The target is a DUF4219 domain-containing protein from Pentapetalae.

Target sequence: MATGNTQTTIPKLFKDNYDHWCIQMRALLGAQDAMDMVEDGYEESTSKQTEATMTDTRRKIIQSDRKKDCKAKSILYQGPDEATFEIIAPLKTSKEVWETLHKTYRGVDKVEGIRL

Starting nanobody, numbered sequentially along the chain: EVQLVESGGGLVQTGDSLRLSCAASGSAVSTNSLAWFRQAPGKQRELVARVGPSGIASYADFAKVRFTISRDTAKQTVYLQMSSLRPEDTAVYYCAVLVPVDVYWGQGTQVTVSS

The two are predicted to dock like this:
């Protein structure tokens, strides 16, 4: 039976280990080829109009990115406690999760001025 | 409005290196991923590599070892360094900007690798 041996151990996120946790998570997400989704994000379509007008080539790229993003989110979800999970659970993308965790645990979040 | 102008294509021999350049302009360029695609005769256009605004690159499996994508944000230019070229790399190479619903394409530059 596969237990912790078939899956990388995900460090737990606490109030006092955020910087250490981030270092470990960047390494893990990088090893999973998912750090680009977390850092740069991707264009997620959420409307039927957007989906209907999307070209086949763009659709294939989005589908691939969505899978990578889901992998990144599943990894990120495993660190926080239940209270923090309630904050990040409604967020759509792993980039939003990552930025929200930074804001939550540092309180000095400058990435808001860069994002839309 | 996005404009993409590729250069650097040509006829080369197996084993040669070639550097493609793409000058990109438009408000969407600095905030979106830039990419190279290719289309060989009779095949669908396929992603070769892309690089996001942070500079993190990703590659198709066939390109991981032999090709390198990079971008110069100040010049709004994206490059594809190709090495150890093979006849199966023969294709039209397209520069691209990946926006929410579409891909903006350049006119393409022909790369032909003779045996």
């Amino acid at each position: 039976m596969a237990t912790g041996n078939t899956q990388t151990t995900i460090p737990k996120l606490f109030k006092d280990n955020y910087d250490h946790w981030c270092i470990q998570m960047r390494a893990l997400l990088g090893a999973q080829d998912a750090m680009d989704m977390v850092e740069d994000g991707y264009e997620e379509s959420t409307s039927k109009q957007t989906e209907a007008t999307m070209t086949d080539t763009r659709r294939k790229i989005i589908q691939s990115d969505r899978k990578k993003d889901c992998k990144a989110k599943s990894i990120l979800y495993q660190g926080p406690d239940e209270a923090t999970f309630e904050i990040i659970a409604p967020l759509k993308t792993s980039k939003e999760v990552w930025e929200t965790l930074h804001k939550t645990y540092r309180g000095v979040d400058k990435v808001e001025g860069i994002r839309l | 409005e996005v404009q993409l102008v590729e250069s650097g294509g040509g006829l080369v021999q197996t084993g040669d290196s070639l550097r493609l350049s793409c000058a990109a302009s438009g408000s969407a360029v600095s905030t979106n991923s830039l990419a190279w695609f290719r289309q060989a005769p009779g095949k669908q256009r396929e992603l070769v590599a892309r690089v996001g605004p942070s500079g993190i690159a990703s590659y198709a499996d066939f390109a991981k070892v032999r090709f390198t994508i990079s971008r110069d944000t100040a010049k709004q230019t994206v490059y594809l360094q190709m090495s150890s070229l093979r006849p199966e790399d023969t294709a039209v190479y397209y520069c691209a900007v990946l926006v929410p619903v579409d891909v903006y394409w350049g006119q393409g530059t022909q790369v032909t690798v003779s045996s």

All structures and binding outcomes here are computational predictions, and none has been measured.

## Positions 56 and 101

What do I56Y in the binder's CDR2 and V101I in its CDR3 do?

Predicted binding is essentially unchanged, so the starting design remains the incumbent. Y56 keeps isoleucine's contacts with target D36 and E39, reaches M35 and hydrogen-bonds to R26. I101 trades contact with target T50 for a backbone hydrogen bond with T55. The new bonds bring no clear net gain.

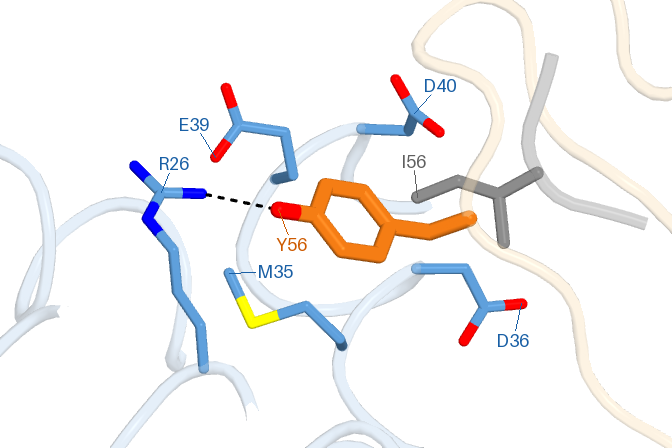
I56Y near target R26, M35, D36 and E39, with the old side chain gray, the new orange and the target blue. These views use one predicted model apiece and draw its polar contacts as dashes; only those that persist from model to model count as bonds in the text.

## Positions 101 and 102

What happens with V101D and D102Y in CDR3?

Predicted binding is greatly improved, and this mutant becomes the incumbent. Valine only rested against target T50, whereas D101 hydrogen-bonds to T46 and T50 and touches M54. Threonine hydroxyls are natural partners for a carboxylate. Y102 forms a backbone hydrogen bond to target R58, which aspartate only grazed. Either change, or both, could explain the gain.

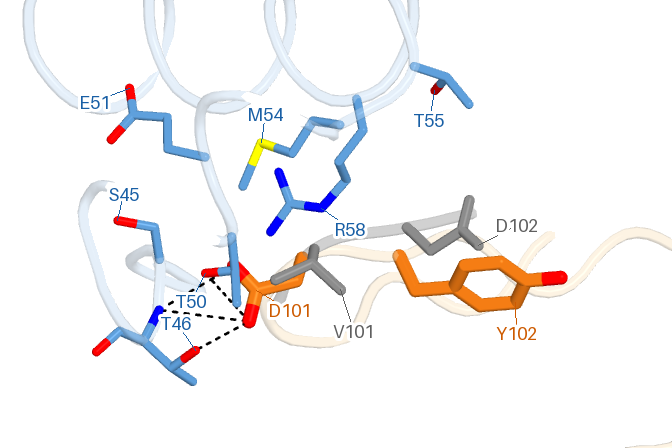
V101D and D102Y beside target T46, T50, M54 and R58.

## Positions 99 and 101

How does the binder fare with V99G and D101L?

It comes out far behind the incumbent in the prediction. G99 keeps valine's backbone bond to target R58, but leucine cannot replace aspartate's hydrogen bonds to target T46 and T50. Binder Y102 also loses its bond to R58, perhaps because glycine loosens the loop.

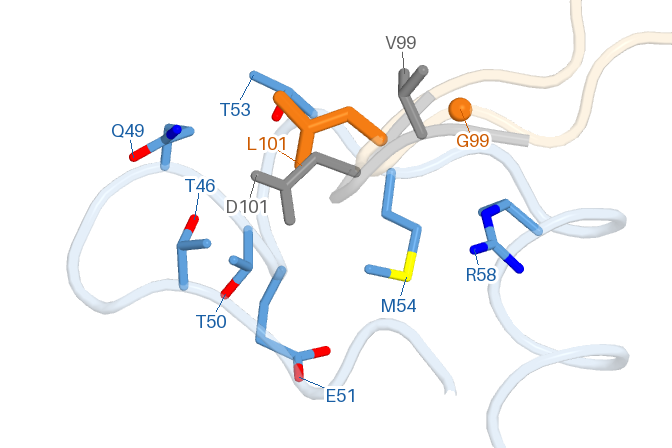
V99G and D101L near target T46, T50 and R58.

## Positions 54 and 58

What about S54R and S58N in CDR2?

Predicted binding is reduced. R54 retains the backbone bond to target D40 but loses serine's side-chain bond, and forms no salt bridge in return. N58 gives up serine's hydrogen bond to target D36. These small hydroxyls may fit the acidic surface better than their replacements.

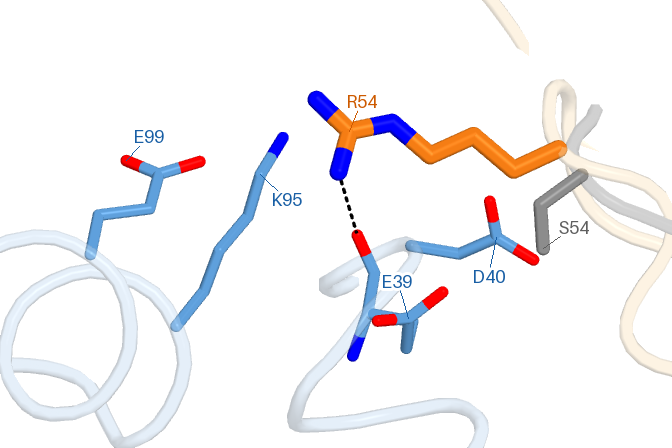
S54R beside target E39 and D40.

## Positions 54, 56 and 102

What follows from S54Y, I56P and Y102R?

The mutant falls far behind in the prediction. Y54 loses the side-chain bond to target D40, P56 no longer reaches E39, and R102 loses the backbone bond to R58. Framework residue F37 also leaves target T57 and I61, suggesting a broader shift that new hydrogen bonds elsewhere do not offset.

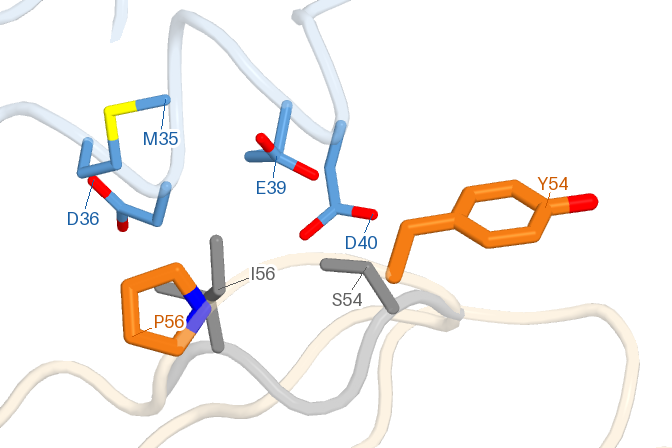
S54Y and I56P near target M35, D36, E39 and D40.

## Positions 53, 100 and 101

Where do P53Q, P100Q and D101A leave the design?

Behind the incumbent in the prediction. Q53 only skims target D40, where proline sat snugly, and A101 cannot hydrogen-bond to target T46 or T50 as aspartate did. Q100 stays against target E43 and gains a backbone bond to R58, but binder V99 and Y102 lose theirs.

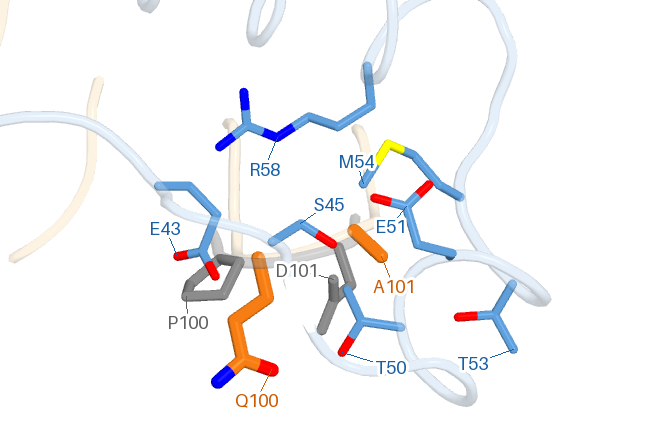
P100Q and D101A near target E43, T50, M54 and R58.

## Positions 54 and 58 again

What is the effect of S54K and S58Q?

Predicted binding is sharply reduced. K54 exchanges serine's side-chain bond to target D40 for one to the backbone of E39. Q58 keeps the bond to target D36 and adds one to K68, while binder I56 moves from target M35 toward D40. The contacts do not explain so large a drop.

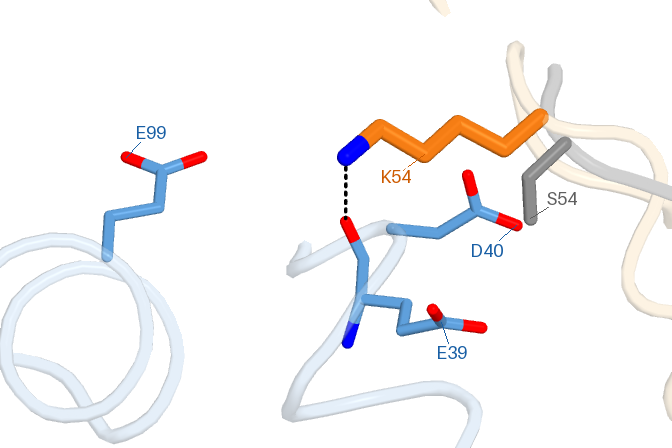
S54K beside target E39 and D40.

## Positions 50 and 102

How do R50W in CDR2 and Y102M in CDR3 compare?

They come out far behind in the prediction, and the mutant cannot be placed reliably on the target. In the incumbent, R50 forms salt bridges with target E43 and D65, and Y102's backbone bonds to R58. Bulky, neutral tryptophan cannot pair with those acids, a plausible but unisolated cause.

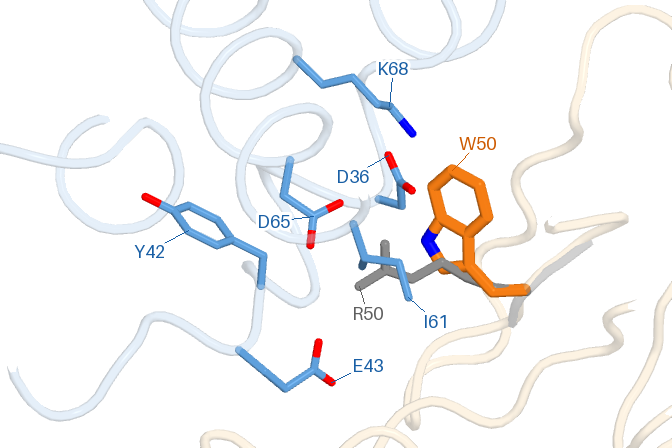
R50W laid onto the incumbent's pose, near target E43, D65 and K68.

## Positions 28 and 103

What comes of A28S in CDR1 and V103I in CDR3?

Predicted binding is improved, and both changes carry forward. Position 28 has no lasting target contact before or after. The slightly longer I103 keeps valine's contact with target R58 and reaches T57, while framework L47 replaces binder L98 against target I61. Better nonpolar packing along this helix may be responsible.

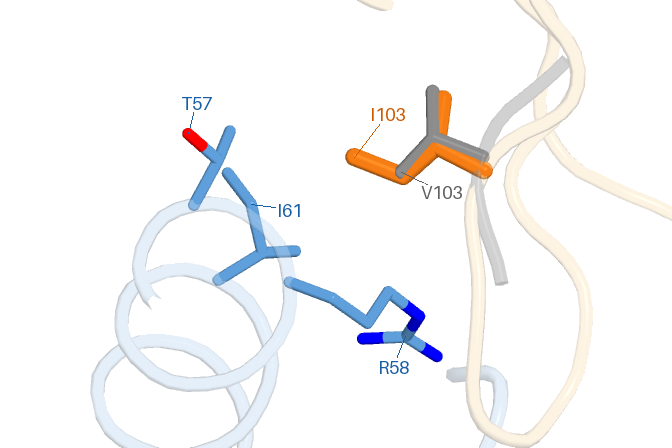
V103I beside target T57, R58 and I61.

## Positions 32, 34 and 98

What happens with N32Y and L34M in CDR1, plus L98I in CDR3?

This mutant comes out ahead in the prediction and becomes the incumbent. Y32 lies against target E43, which asparagine only brushed, and I98 settles against target R58 and I61, where leucine was loose. Position 34 stays out of steady contact. Binder S33 and R50 lose their polar links to E43, so the added packing may outweigh them.

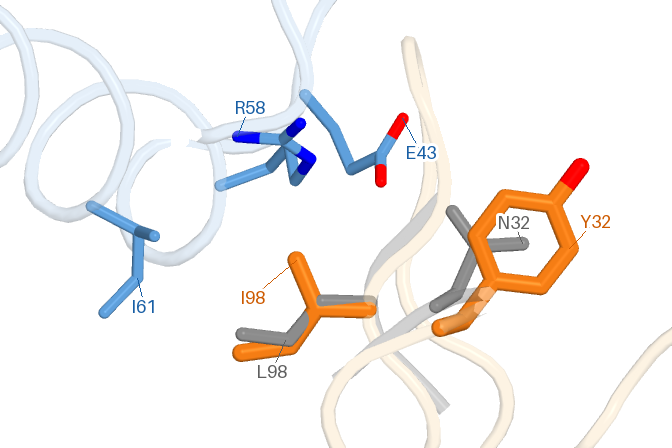
N32Y and L98I beside target E43, R58 and I61.

## Positions 101 and 102 again

What if the binder takes D101L and Y102D?

Predicted binding is greatly reduced. L101 touches target T50 and M54 but forfeits the hydrogen bonds to T46 and T50. D102 loses the backbone bond to target R58, despite their opposite charges. This resembles the starting arrangement, suggesting that the acid's exact position matters.

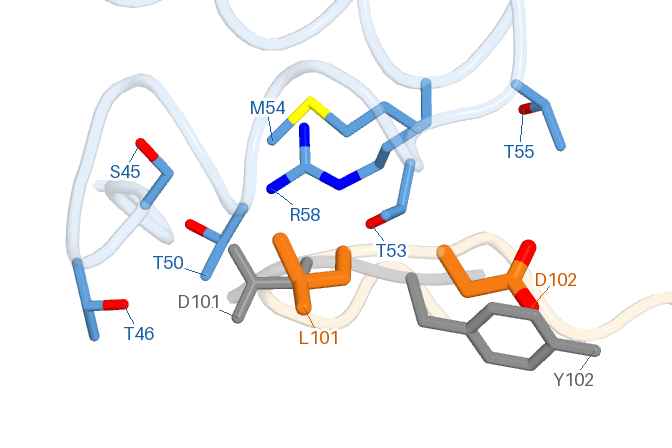
D101L and Y102D near target T46, T50, M54 and R58.

## Positions 100 and 103

How do P100L and I103L turn out?

The mutant trails the incumbent in the prediction. L103 adds contact with target I61, but L100 loses proline's contact with E43. Binder Y32 also leaves E43, and V99 and Y102 lose their backbone bonds to target R58. Proline's rigid ring may help hold CDR3 in shape.

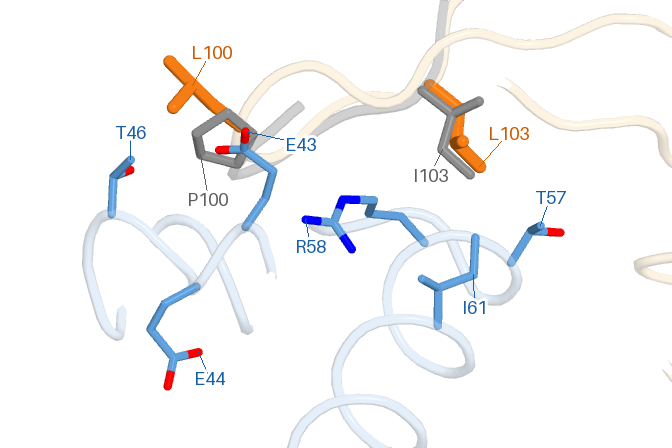
P100L and I103L near target E43, T57, R58 and I61.

## Positions 32 and 54

What do Y32N and S54T do?

Predicted binding is reduced. T54 preserves serine's bonds to target D40, while N32 gives up tyrosine's close contact with E43. Binder S33 and R50 regain their links to E43, but I98 leaves target I61 and Y102 loses its bond to R58. The reversion at 32 seems the likelier cause, though it is not tested alone.

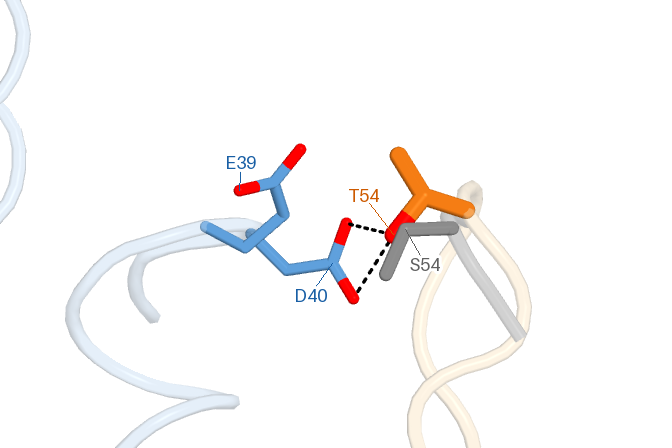
S54T beside target E39 and D40.

## Positions 53, 99 and 102

What results from P53Y, V99E and Y102D?

The prediction puts this mutant far behind. Y53 loses proline's close fit against target D40, and D102 loses the backbone bond to R58. E99 keeps valine's backbone bond to R58 without adding a salt bridge. Extra negative charge may be unwelcome on this largely acidic face.

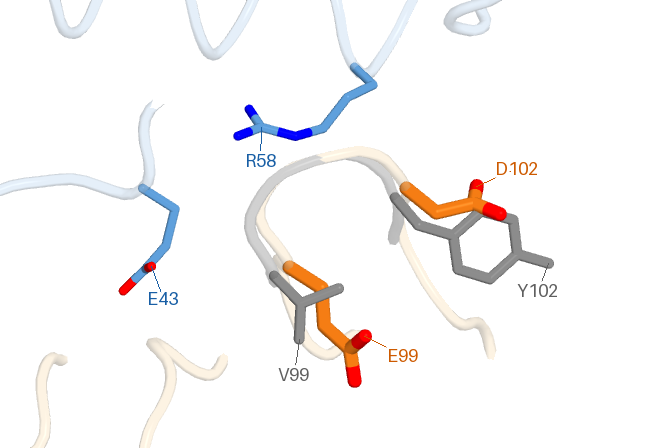
V99E and Y102D near target E43 and R58.

## Positions 100, 101 and 102

How does CDR3 respond to P100H, D101Q and Y102W?

Predicted binding is much reduced. H100 loses contact with target E43, and Q101, although polar, does not reproduce aspartate's bonds to T46 and T50. W102 loses the backbone bond to target R58, as does binder V99, so an aromatic ring at 102 does not guarantee that bond.

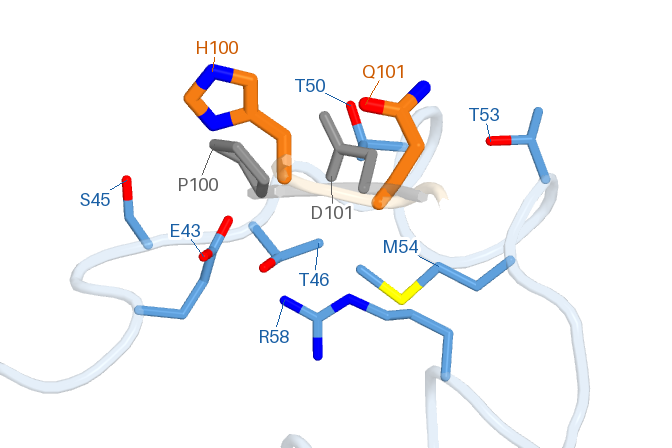
P100H and D101Q near target E43, T46, T50 and R58.

## Positions 32 and 58

What about Y32E and S58V?

This mutant lands far behind in the prediction. V58 sits closer to target D36 than serine did, but E32 replaces tyrosine's packing with a negative charge beside target E43. Repulsion may unsettle the neighboring loop, since binder D101 and Y102 lose bonds to target T50 and R58, respectively.

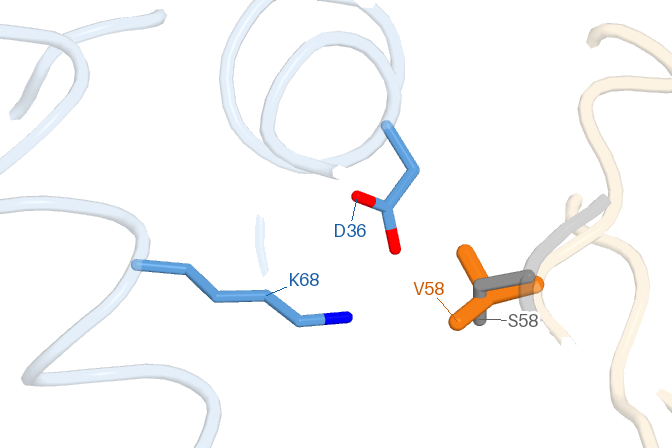
S58V beside target D36 and K68.

## Positions 52 and 101

What happens with G52Y in CDR2 and D101G?

Predicted binding is greatly reduced, and no dependable binding arrangement emerges. Glycine at 101 has no side chain to bond with target T46 and T50. Tyrosine may crowd the spot where G52 lightly met target D40, but neither explanation can be confirmed.

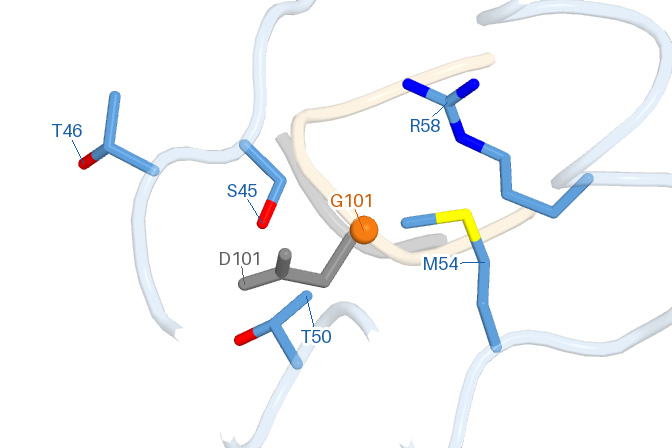
D101G near target T46, T50 and M54.

## What the target wants

The best design carries A28S, N32Y, L34M, L98I, V101D, D102Y and V103I. It has a confidently modelled interface and comes out far ahead of the start in the prediction.

Final sequence: EVQLVESGGGLVQTGDSLRLSCAASGSSVSTYSMAWFRQAPGKQRELVARVGPSGIASYADFAKVRFTISRDTAKQTVYLQMSSLRPEDTAVYYCAVIVPDYIYWGQGTQVTVSS

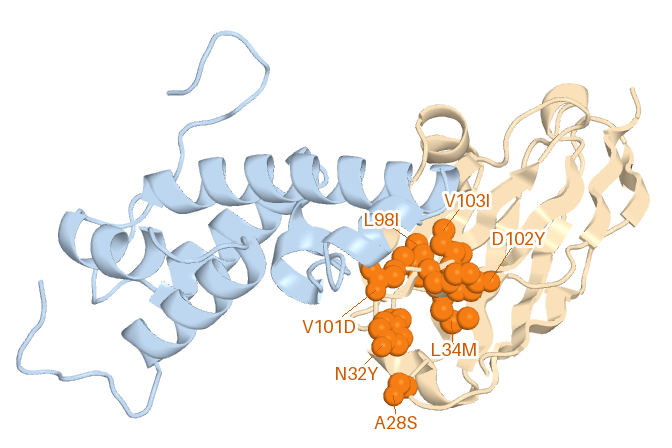
The final complex, with the target pale blue, the binder pale orange and changed side chains as orange spheres.

Because changes always come in groups, single-position preferences are inferences. The predictions favor a CDR3 with aspartate at 101 bonding to target T46 and T50, and with V99, P100 and Y102 presenting their backbone to target R58. They favor hydrophobic side chains at binder F37, L47, I98, I103 and W105 along the target helix bearing T57, R58 and I61.

On the acidic patch, they favor binder Y32 against target E43, R50 paired with D65, compact P53 and a small hydroxyl at 54 beside D40, and I56 across M35, D36 and E39. Framework K64 adds a salt bridge to target D33.

The predictions argue against replacing D101 or Y102, removing the prolines at 53 and 100, putting bulky aromatics at 50 or 52 or long side chains at 54, and placing an acid at 32 beside target E43.